# Side-chain preferences at a minibinder interface with a family 2 glycosyltransferase

The starting design was a helical minibinder of 66 residues, whose second, third and fourth helices lay against a glycosyltransferase family 2 protein from Pseudomonadota. Every structure and binding effect described here was predicted by computation rather than measured.

Target sequence: MRMIKISAVVICFNNEDSIEQCLQSLHMADEIIVLDSFSSDGTLNLLQQFDCTVHQQTFKGFARQKQDAINLATHDWVLLLDSDEFLTTQAQDTIKTWSQNTPNAAAYELPRREWLFWQWSRPWVRMNKFVRLFDRHQAQVSSDLVHESIKSSGQIADLNAVIKHRGETSIKIKISKINQYSQLAAEQKFKQGTRVTIMRLLFYPIWYFFKQYFLRRQIFNGVAGLINAVINSYYAFLKYAKLYELQKNKN

Starting binder sequence: SKTAEILAGLSPEQQQEVNQRLIIVQNNSGSPPAEFADIFSGMTAEERTDALAKMLAAEVLREARQ

In silico complex, binder last:
Amino acid sequence: MRMIKISAVVICFNNEDSIEQCLQSLHMADEIIVLDSFSSDGTLNLLQQFDCTVHQQTFKGFARQKQDAINLATHDWVLLLDSDEFLTTQAQDTIKTWSQNTPNAAAYELPRREWLFWQWSRPWVRMNKFVRLFDRHQAQVSSDLVHESIKSSGQIADLNAVIKHRGETSIKIKISKINQYSQLAAEQKFKQGTRVTIMRLLFYPIWYFFKQYFLRRQIFNGVAGLINAVINSYYAFLKYAKLYELQKNKN
Amino acid sequence: SKTAEILAGLSPEQQQEVNQRLIIVQNNSGSPPAEFADIFSGMTAEERTDALAKMLAAEVLREARQ
């Protein structure tokens, strides 16, 4: 039985709060490559505790950084993990078992569970999937699409190896994000000539709450899910309110 | 590339601050949180990063004037 060699690849910048857990979860990889964008916090000191290869380069954008890091791999198969993510123990075991067999695809999508303020999202809430394990000769990072993703010229299969992501670490940070994204959304819609009516301003956020809380199943996250759905509906209101403001200030 | 031009007009400390905010706002991955994906349907990932970089650079400059 042959073991497939895996190069784990991580890009990072000022990730002292998460990088240790990220790298601890990659112990099944045959090499760990970290591309650091000149961290000024404790990240570099923490990296010294691991058997990993550290390269440094100026941040050139996420797609370029990731592709440059992938190109440093010495094995054909790459496991790409974000610096604020870690593999569950189940994922680690699943990847190890996978490496003992001939791959049936050129790339694999892994499901990701999100942190939500003070808890992990519950299993009943849908998990997004991301291409994270791939043959680097048949796949590359793409920034030309709506989402940065790994494009594969070969078949893509599912691998039930759950990644955990510390996405929504606090309500404070989420509010800061919605302020920035709602402004960007309003400006893009304004450039496109989209007009908002008072009816949309009033009723779209109500529908958006219903969608998030009931259709996206945030109700199963309890109080954290309720707070998240309310904040998301506030984002929906805020983007149209800012669009309305831009319409009024057109002179 | 447009991001690089935007950052070149800032001090090194300001560039590092913009880079930090840019990484945080895109979930350390260059992908927006899923609930914001609708605003980027008309943009490439590069265009999104450039727009965010421009907005964040303006924020950092305003804060510096305090």
């Amino acid at each position: 039985m042959r073991m497939i060699k895996i190069s784990a690849v991580v890009i990072c910048f000022n990730n002292e709060d998460s990088i240790e857990q990220c790298l601890q979860s990659l112990h099944m990889a045959d090499e760990i490559i970290v591309l650091d964008s000149f961290s000024s916090d404790g990240t570099l000191n923490l990296l010294q505790q691991f058997d990993c290869t550290v390269h440094q380069q100026t941040f050139k954008g996420f797609a370029r950084q990731k592709q440059d890091a992938i190109n440093l791999a010495t094995h054909d198969w790459v496991l790409l993990l974000d610096s604020d993510e870690f593999l569950t123990t189940q994922a680690q075991d699943t990847i190890k078992t996978w490496s003992q067999n001939t791959p049936n695809a050129a790339a694999y999508e892994l499901p990701r569970r999100e942190w939500l303020f003070w808890q992990w999202s519950r299993p009943w809430v849908r998990m997004n999937k991301f291409v994270r394990l791939f043959d680097r000769h048949q796949a590359q990072v793409s920034s030309d699409l709506v989402h940065e993703s790994i494009k594969s010229s070969g078949q893509i299969a599912d691998l039930n190896a759950v990644i955990k992501h510390r996405g929504e670490t606090s309500i404070k940070i989420k509010i800061s994000k919605i302020n920035q994204y709602s402004q960007l959304a309003a400006e893009q819609k304004f450039k496109q000539g989209t007009r908002v009516t008072i009816m949309r301003l009033l009723f779209y956020p109500i529908w958006y709450f219903f969608k998030q809380y009931f259709l996206r199943r945030q109700i199963f996250n309890g109080v954290a899910g309720l707070i998240n759905a309310v904040i998301n509906s506030y984002y929906a209101f805020l983007k149209y309110a800012k669009l309305y403001e831009l319409q009024k200030n057109k002179n | 590339s447009k991001t690089a031009e935007i950052l070149a007009g800032l001090s090194p400390e300001q560039q590092q601050e913009v880079n930090q905010r840019l990484i945080i706002v895109q979930n350390n991955s260059g992908s927006p949180p899923a609930e914001f994906a609708d605003i980027f349907s008309g943009m490439t990932a590069e265009e999104r990063t450039d727009a965010l970089a421009k907005m964040l650079a303006a924020e950092v400059l305003r804060e510096a004037r305090q």

Binder helix 2 covered the target's aromatic Phe13, Phe59 and Phe62, and the following loop hydrogen-bonded to target Asn15, Lys66 and Asp84. Helices 3 and 4 converged on the target helix bearing Tyr181 and Leu184, while acidic side chains of helix 3 paired with target Lys174 and Lys239.

## 1. Leu52Ser

Leu52Ser, in helix 4, was predicted to be strongly deleterious relative to the starting design. The leucine had rested against target Tyr181 and Leu184, whereas the variant could not be placed reliably. Serine was probably too small and polar to cover this hydrophobic surface.

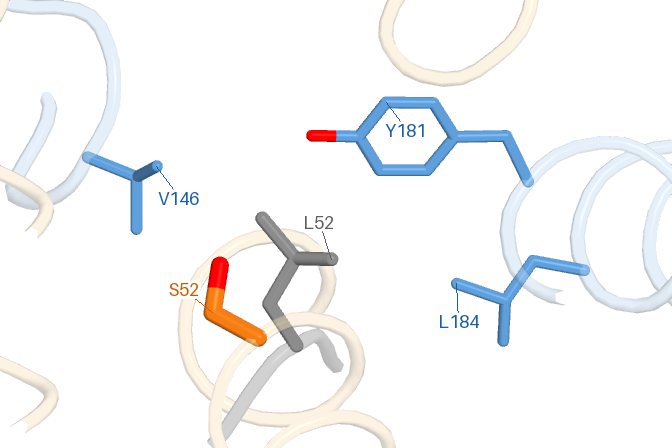
Leu52Ser, with the old side chain in gray, the new one in orange, and target Val146, Tyr181 and Leu184 in blue. In every panel, a dashed line is a polar contact in that particular model; some don't hold up in repeat predictions, and the text doesn't count them.

## 2. Gln26Ile

The prediction for Gln26Ile, at the end of helix 2, was damaging. Glutamine had lain against target Phe62, and no dependable arrangement emerged with isoleucine. Despite its hydrophobicity, a β-branched side chain may have fitted less well than a flexible one.

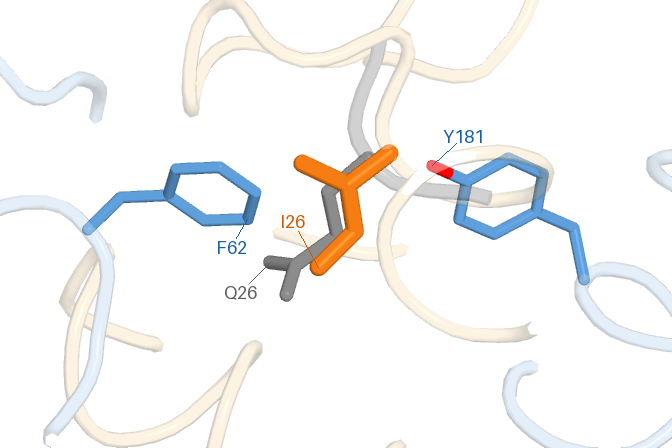
Gln26Ile beside target Phe62 and Tyr181.

## 3. Asn28Ser/Glu35Arg

Asn28Ser/Glu35Arg was predicted to be severely damaging, and left the binder's placement uncertain. In the loop, Asn28 had hydrogen-bonded to target Asn15 and Asp84; in helix 3, Glu35 had formed a salt bridge with target Lys174, although close to the like-charged Glu168. Shortening the first side chain or reversing the charge of the second could each have been responsible.

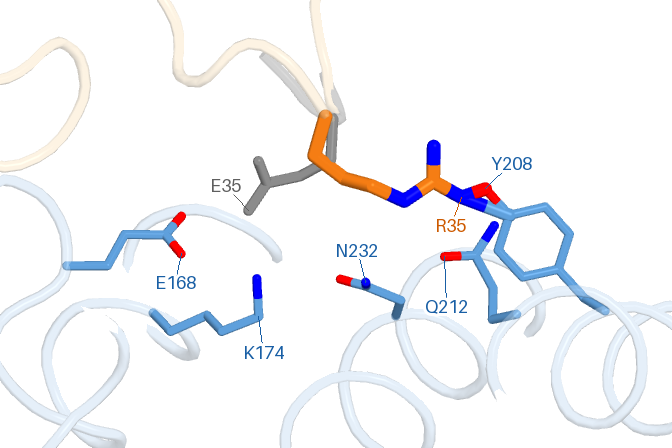
Glu35Arg with target Glu168, Lys174, Tyr208 and Asn232.

## 4. Val25Thr

Val25Thr, in helix 2, was predicted to be neutral and was not retained. Threonine no longer reached target Lys177 but preserved the packing against Gln180 and Tyr181 and the backbone hydrogen bond to the latter. Its resemblance to valine in shape probably sufficed.

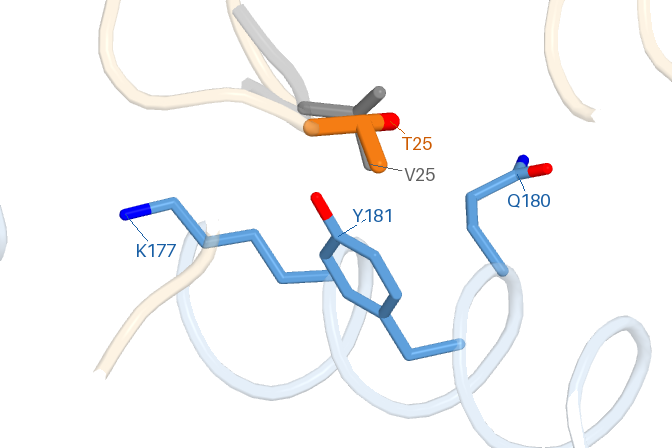
Val25Thr with target Lys177, Gln180 and Tyr181.

## 5. Ser29Phe

A deleterious effect was predicted for the loop substitution Ser29Phe. Serine had hydrogen-bonded through its backbone to target Lys66, and the variant yielded no trustworthy complex. Since phenylalanine offers the same backbone groups, its bulk was the likelier difficulty.

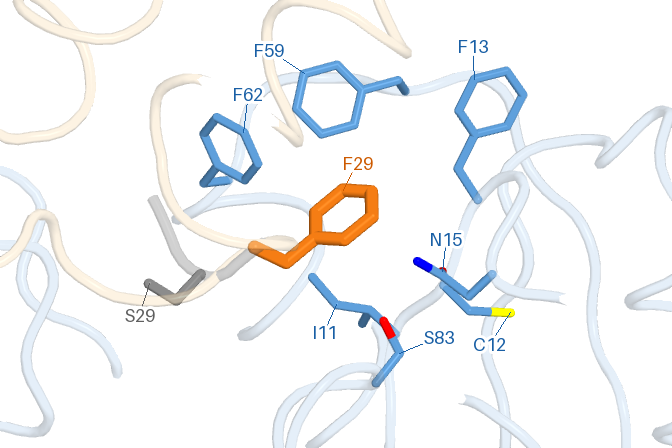
Ser29Phe with target Phe13, Asn15, Phe59 and Phe62.

## 6. Asn27Tyr/Glu35Gln

Asn27Tyr/Glu35Gln was predicted to be strongly deleterious, so the starting sequence remained the working design. Loop residue Asn27 had contacted target His165 and hydrogen-bonded to Lys177, but the variant's position was unresolved. Tyrosine may have crowded the loop, and glutamine could not supply the salt bridge to target Lys174. Both variants lacking Glu35 fared very poorly, though neither isolated its role.

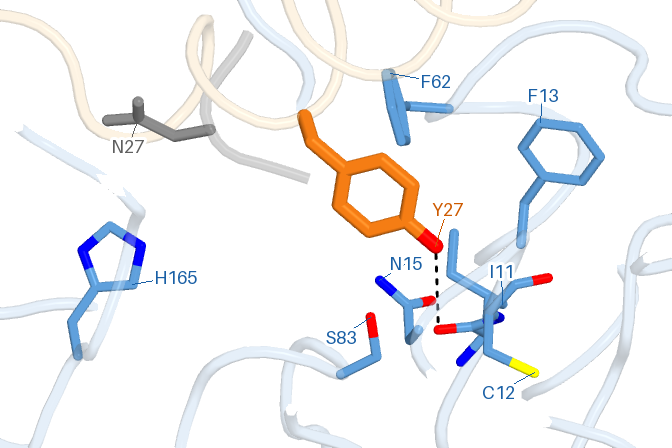
Asn27Tyr with target Phe13, Asn15, Phe62 and His165.

## 7. Asn19Ile/Gly30Tyr

Asn19Ile/Gly30Tyr was predicted to be beneficial and became the working design. In helix 2, Asn19 had touched target Phe59, whereas isoleucine reached Phe13 as well, plausibly a better match for these nonpolar rings. Tyr30, like the glycine before it, only grazed the target in this model. Elsewhere, binder Leu7 gained contact with target Phe59, and binder Pro32 left target Tyr181. This comparison could not apportion the benefit between the substitutions.

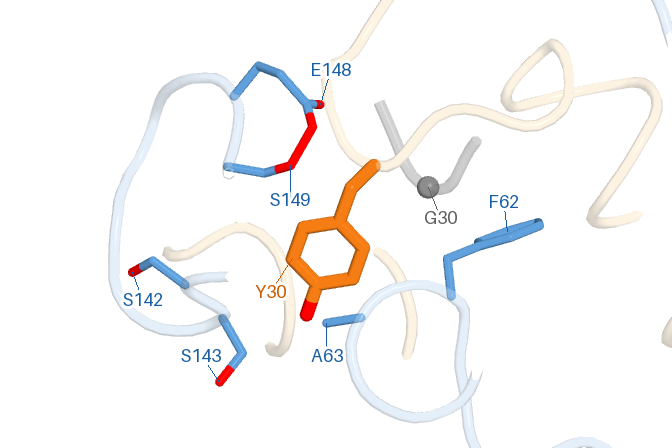
Gly30Tyr with target Phe62, Glu148 and Ser149.

## 8. Ile39Asp

Predicted to be advantageous, Ile39Asp in helix 3 was also carried forward. Isoleucine had lain against target Ala185, Tyr235 and Lys239. Aspartate stayed beside Ala185, formed salt bridges with target Lys189 and Lys239, and hydrogen-bonded to Tyr235. A carboxylate apparently suited this positively charged patch better than a hydrocarbon did.

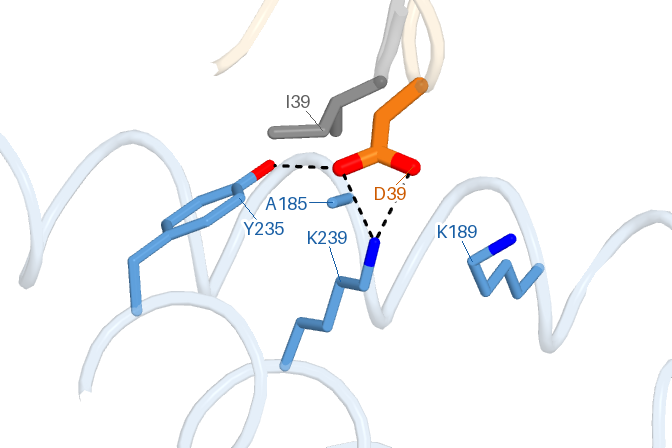
Ile39Asp among target Ala185, Lys189, Tyr235 and Lys239.

## 9. Thr44Arg

Thr44Arg, in the loop before helix 4, was predicted to be tolerated without gain and was set aside. Arginine kept threonine's contact with target Asp144, adding a salt bridge to it and a hydrogen bond to the backbone of Ser143. The cost of ordering and desolvating a long side chain may have offset these additions.

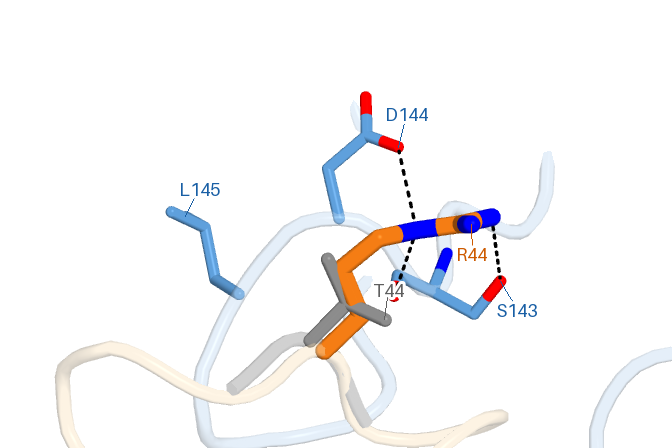
Thr44Arg beside target Ser143, Asp144 and Leu145.

## 10. Phe36Met

The predicted effect of Phe36Met, in helix 3, was neutral, and phenylalanine stayed. Both side chains nestled against target Ile178, Tyr181 and Tyr235, suggesting that hydrophobic bulk mattered more here than aromaticity.

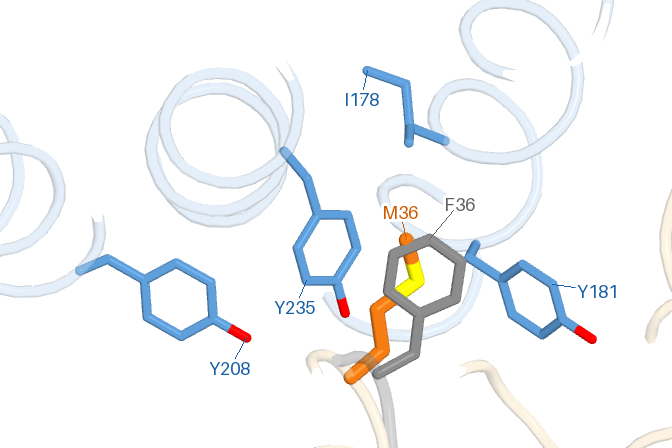
Phe36Met with target Ile178, Tyr181 and Tyr235.

## 11. Phe36Asp/Thr44Ser

Phe36Asp/Thr44Ser was predicted to be damaging and was discarded. Aspartate gave up the packing against target Ile178, Tyr181 and Tyr235 for a hydrogen bond to Tyr204 and a salt bridge with Lys239. Serine remained against target Asp144 and bonded to the Ser143 backbone. The binder shifted, and its Gln20 and Asn27 lost hydrogen bonds. Loss of hydrophobic packing was a plausible cause, although neither substitution was examined alone.

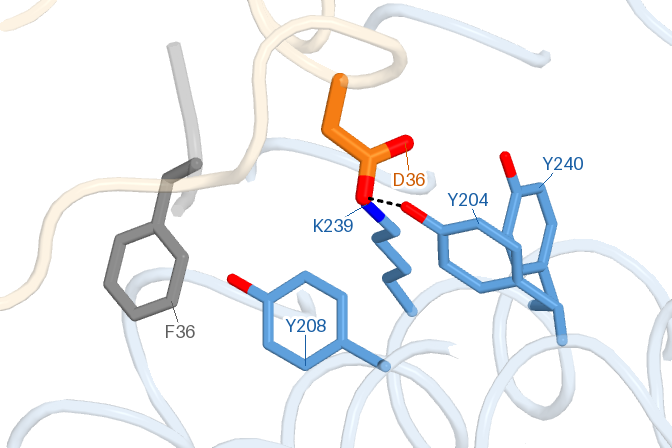
Phe36Asp, with the old binder laid onto the new pose, beside target Tyr204, Tyr208 and Lys239.

## 12. Gln20Leu

Gln20Leu, in helix 2, was predicted to be neutral, leaving the working design unchanged. The hydrogen bond to target Asn14 disappeared, and leucine merely brushed target Phe13. Either that bond contributed little, or new contacts from binder Asn28 to target Lys66 and Asp82 compensated.

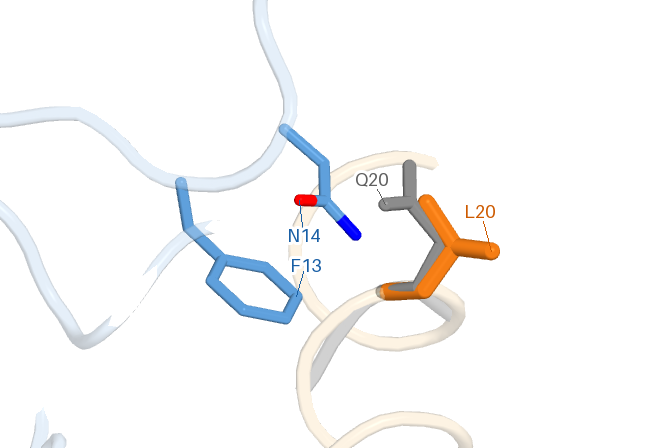
Gln20Leu beside target Phe13 and Asn14.

## 13. Glu46Thr

Near the start of helix 4, Glu46Thr was predicted to be tolerated but offered no advantage and was not adopted. Threonine replaced a backbone-to-backbone hydrogen bond with target Ser143 by another hydrogen bond to the same residue, seemingly an even exchange.

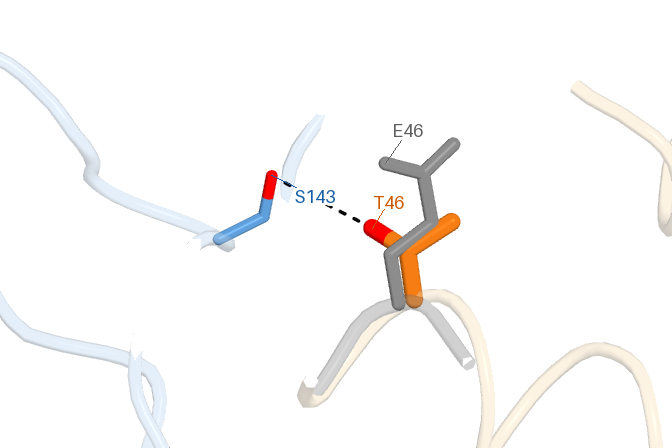
Glu46Thr beside target Ser143.

## 14. Asn27Gly/Ser31Gly

A beneficial effect was predicted for Asn27Gly/Ser31Gly, and both loop substitutions entered the working design. Asn27 had hydrogen-bonded to target His165 and Lys177, while Ser31 had made little contact. Neither glycine engaged the target appreciably in this model, although binder Asn28 gained packing against target Asp82. The contacts did not readily explain the result; glycine's conformational freedom may have relieved strain in the loop.

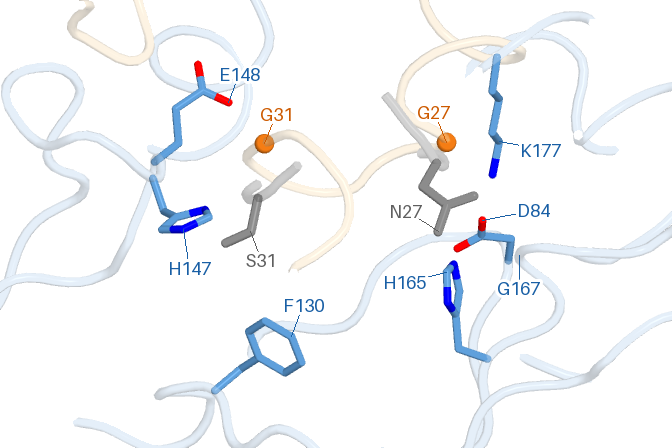
Asn27Gly/Ser31Gly with target Asp84, Glu148, His165 and Lys177.

## 15. Tyr30Gly

Tyr30Gly, which restored the original loop residue, was predicted to be advantageous and was kept. By this stage the tyrosine had settled against target Lys66, Leu80, Glu148 and Ser149, whereas glycine made only glancing contact. However, binder Asn28 and Ser29 regained hydrogen bonds to target Asn15 and Lys66, respectively, so the ring may have hindered its neighbors. The result also pointed to Ile19 as the source of the benefit in variant 7, although the loop had since changed.

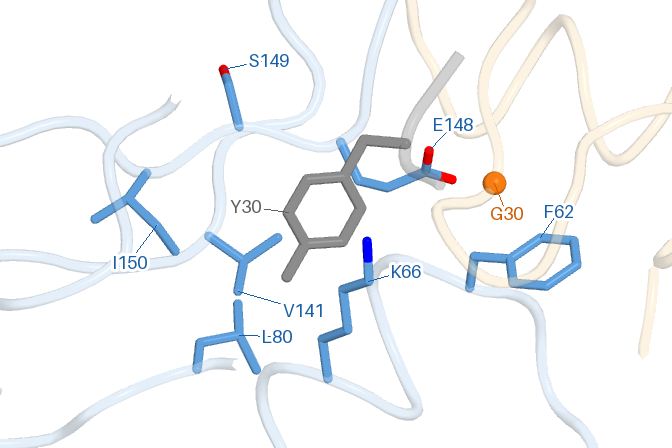
Tyr30Gly with target Lys66, Leu80, Glu148 and Ser149.

## 16. Asp39Asn

Asp39Asn was predicted to be deleterious, and aspartate was retained in helix 3. Asparagine hydrogen-bonded to target Lys239 but lost the salt bridges to Lys189 and Lys239 and the hydrogen bond to Tyr235. Because these side chains are similar in size, charge was the most likely basis of the preference.

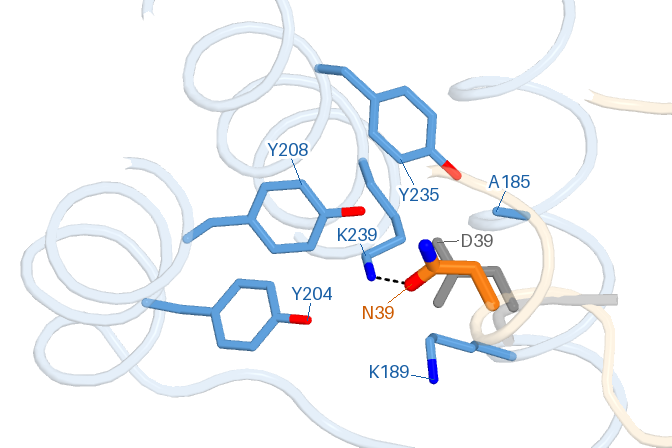
Asp39Asn among target Ala185, Lys189, Tyr235 and Lys239.

## 17. Gln16Asn/Phe40Asp

Gln16Asn/Phe40Asp was predicted to be damaging and was not carried forward. In helix 2, the shorter Asn16 still touched target Phe13 but lost the hydrogen bonds to target Ser40 and the Phe38 backbone. In helix 3, binder Phe40 had covered target Tyr181, Leu184 and Ala185, whereas aspartate found no stable partner. Binder Asp39 also lost its salt bridge with target Lys189. Either substitution could have contributed.

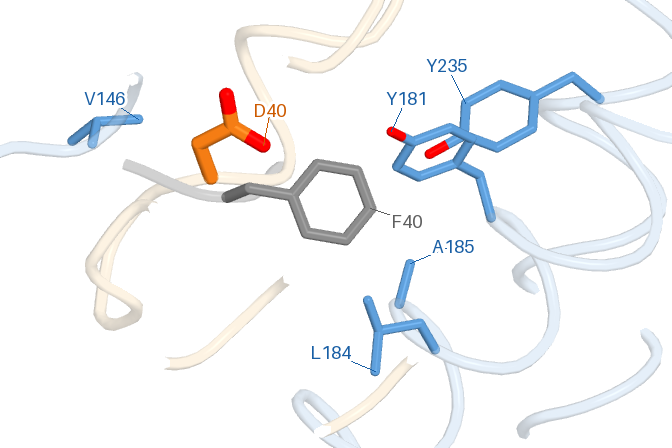
Phe40Asp with target Tyr181, Leu184 and Ala185.

## The final design and the target's preferences

Variant 15 ranked highest overall. It differed from the starting design by Asn19Ile/Asn27Gly/Ser31Gly/Ile39Asp, a combination predicted to be strongly beneficial, and its interface was modelled with confidence.

Final binder sequence: SKTAEILAGLSPEQQQEVIQRLIIVQGNSGGPPAEFADDFSGMTAEERTDALAKMLAAEVLREARQ

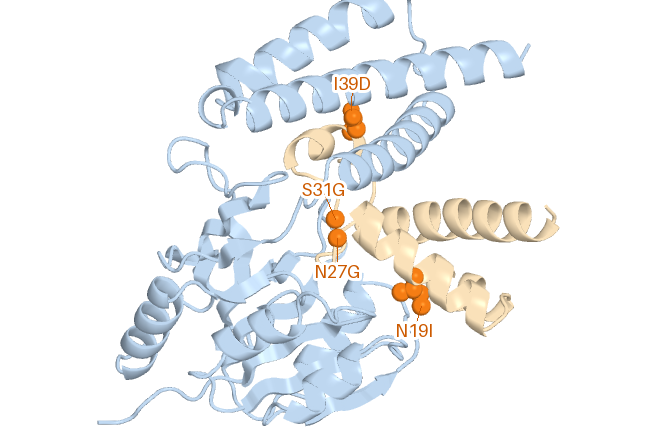
The final complex, with the target in pale blue, the binder in pale orange, and side chains that differ from the start as orange spheres.

The predictions favored hydrophobic coverage of two target surfaces. Binder Phe36, Phe40 and Leu52 covered the region around target Tyr181 and Leu184, with methionine an acceptable alternative at position 36. Binder Ile19, Leu22, Ile23 and Gln26 covered the patch formed by target Phe13, Phe59 and Phe62, with glutamine preferred to isoleucine at position 26.

Among polar contacts, the clearest preference was for a negative charge at binder position 39, facing target Lys189 and Lys239. Retaining binder Gln16, Asn28 and Glu35 also appeared favorable, though only on the evidence of paired substitutions. In the loop, glycine was favored at position 30, and jointly at 27 and 31. Binder positions 20, 25, 44 and 46 accepted the replacements tried without gain. The predictions argued against bulky aromatic residues in the loop after helix 2, against removing the charge of Asp39 and probably Glu35, and against small polar or acidic side chains where the binder covered target Tyr181 and Leu184.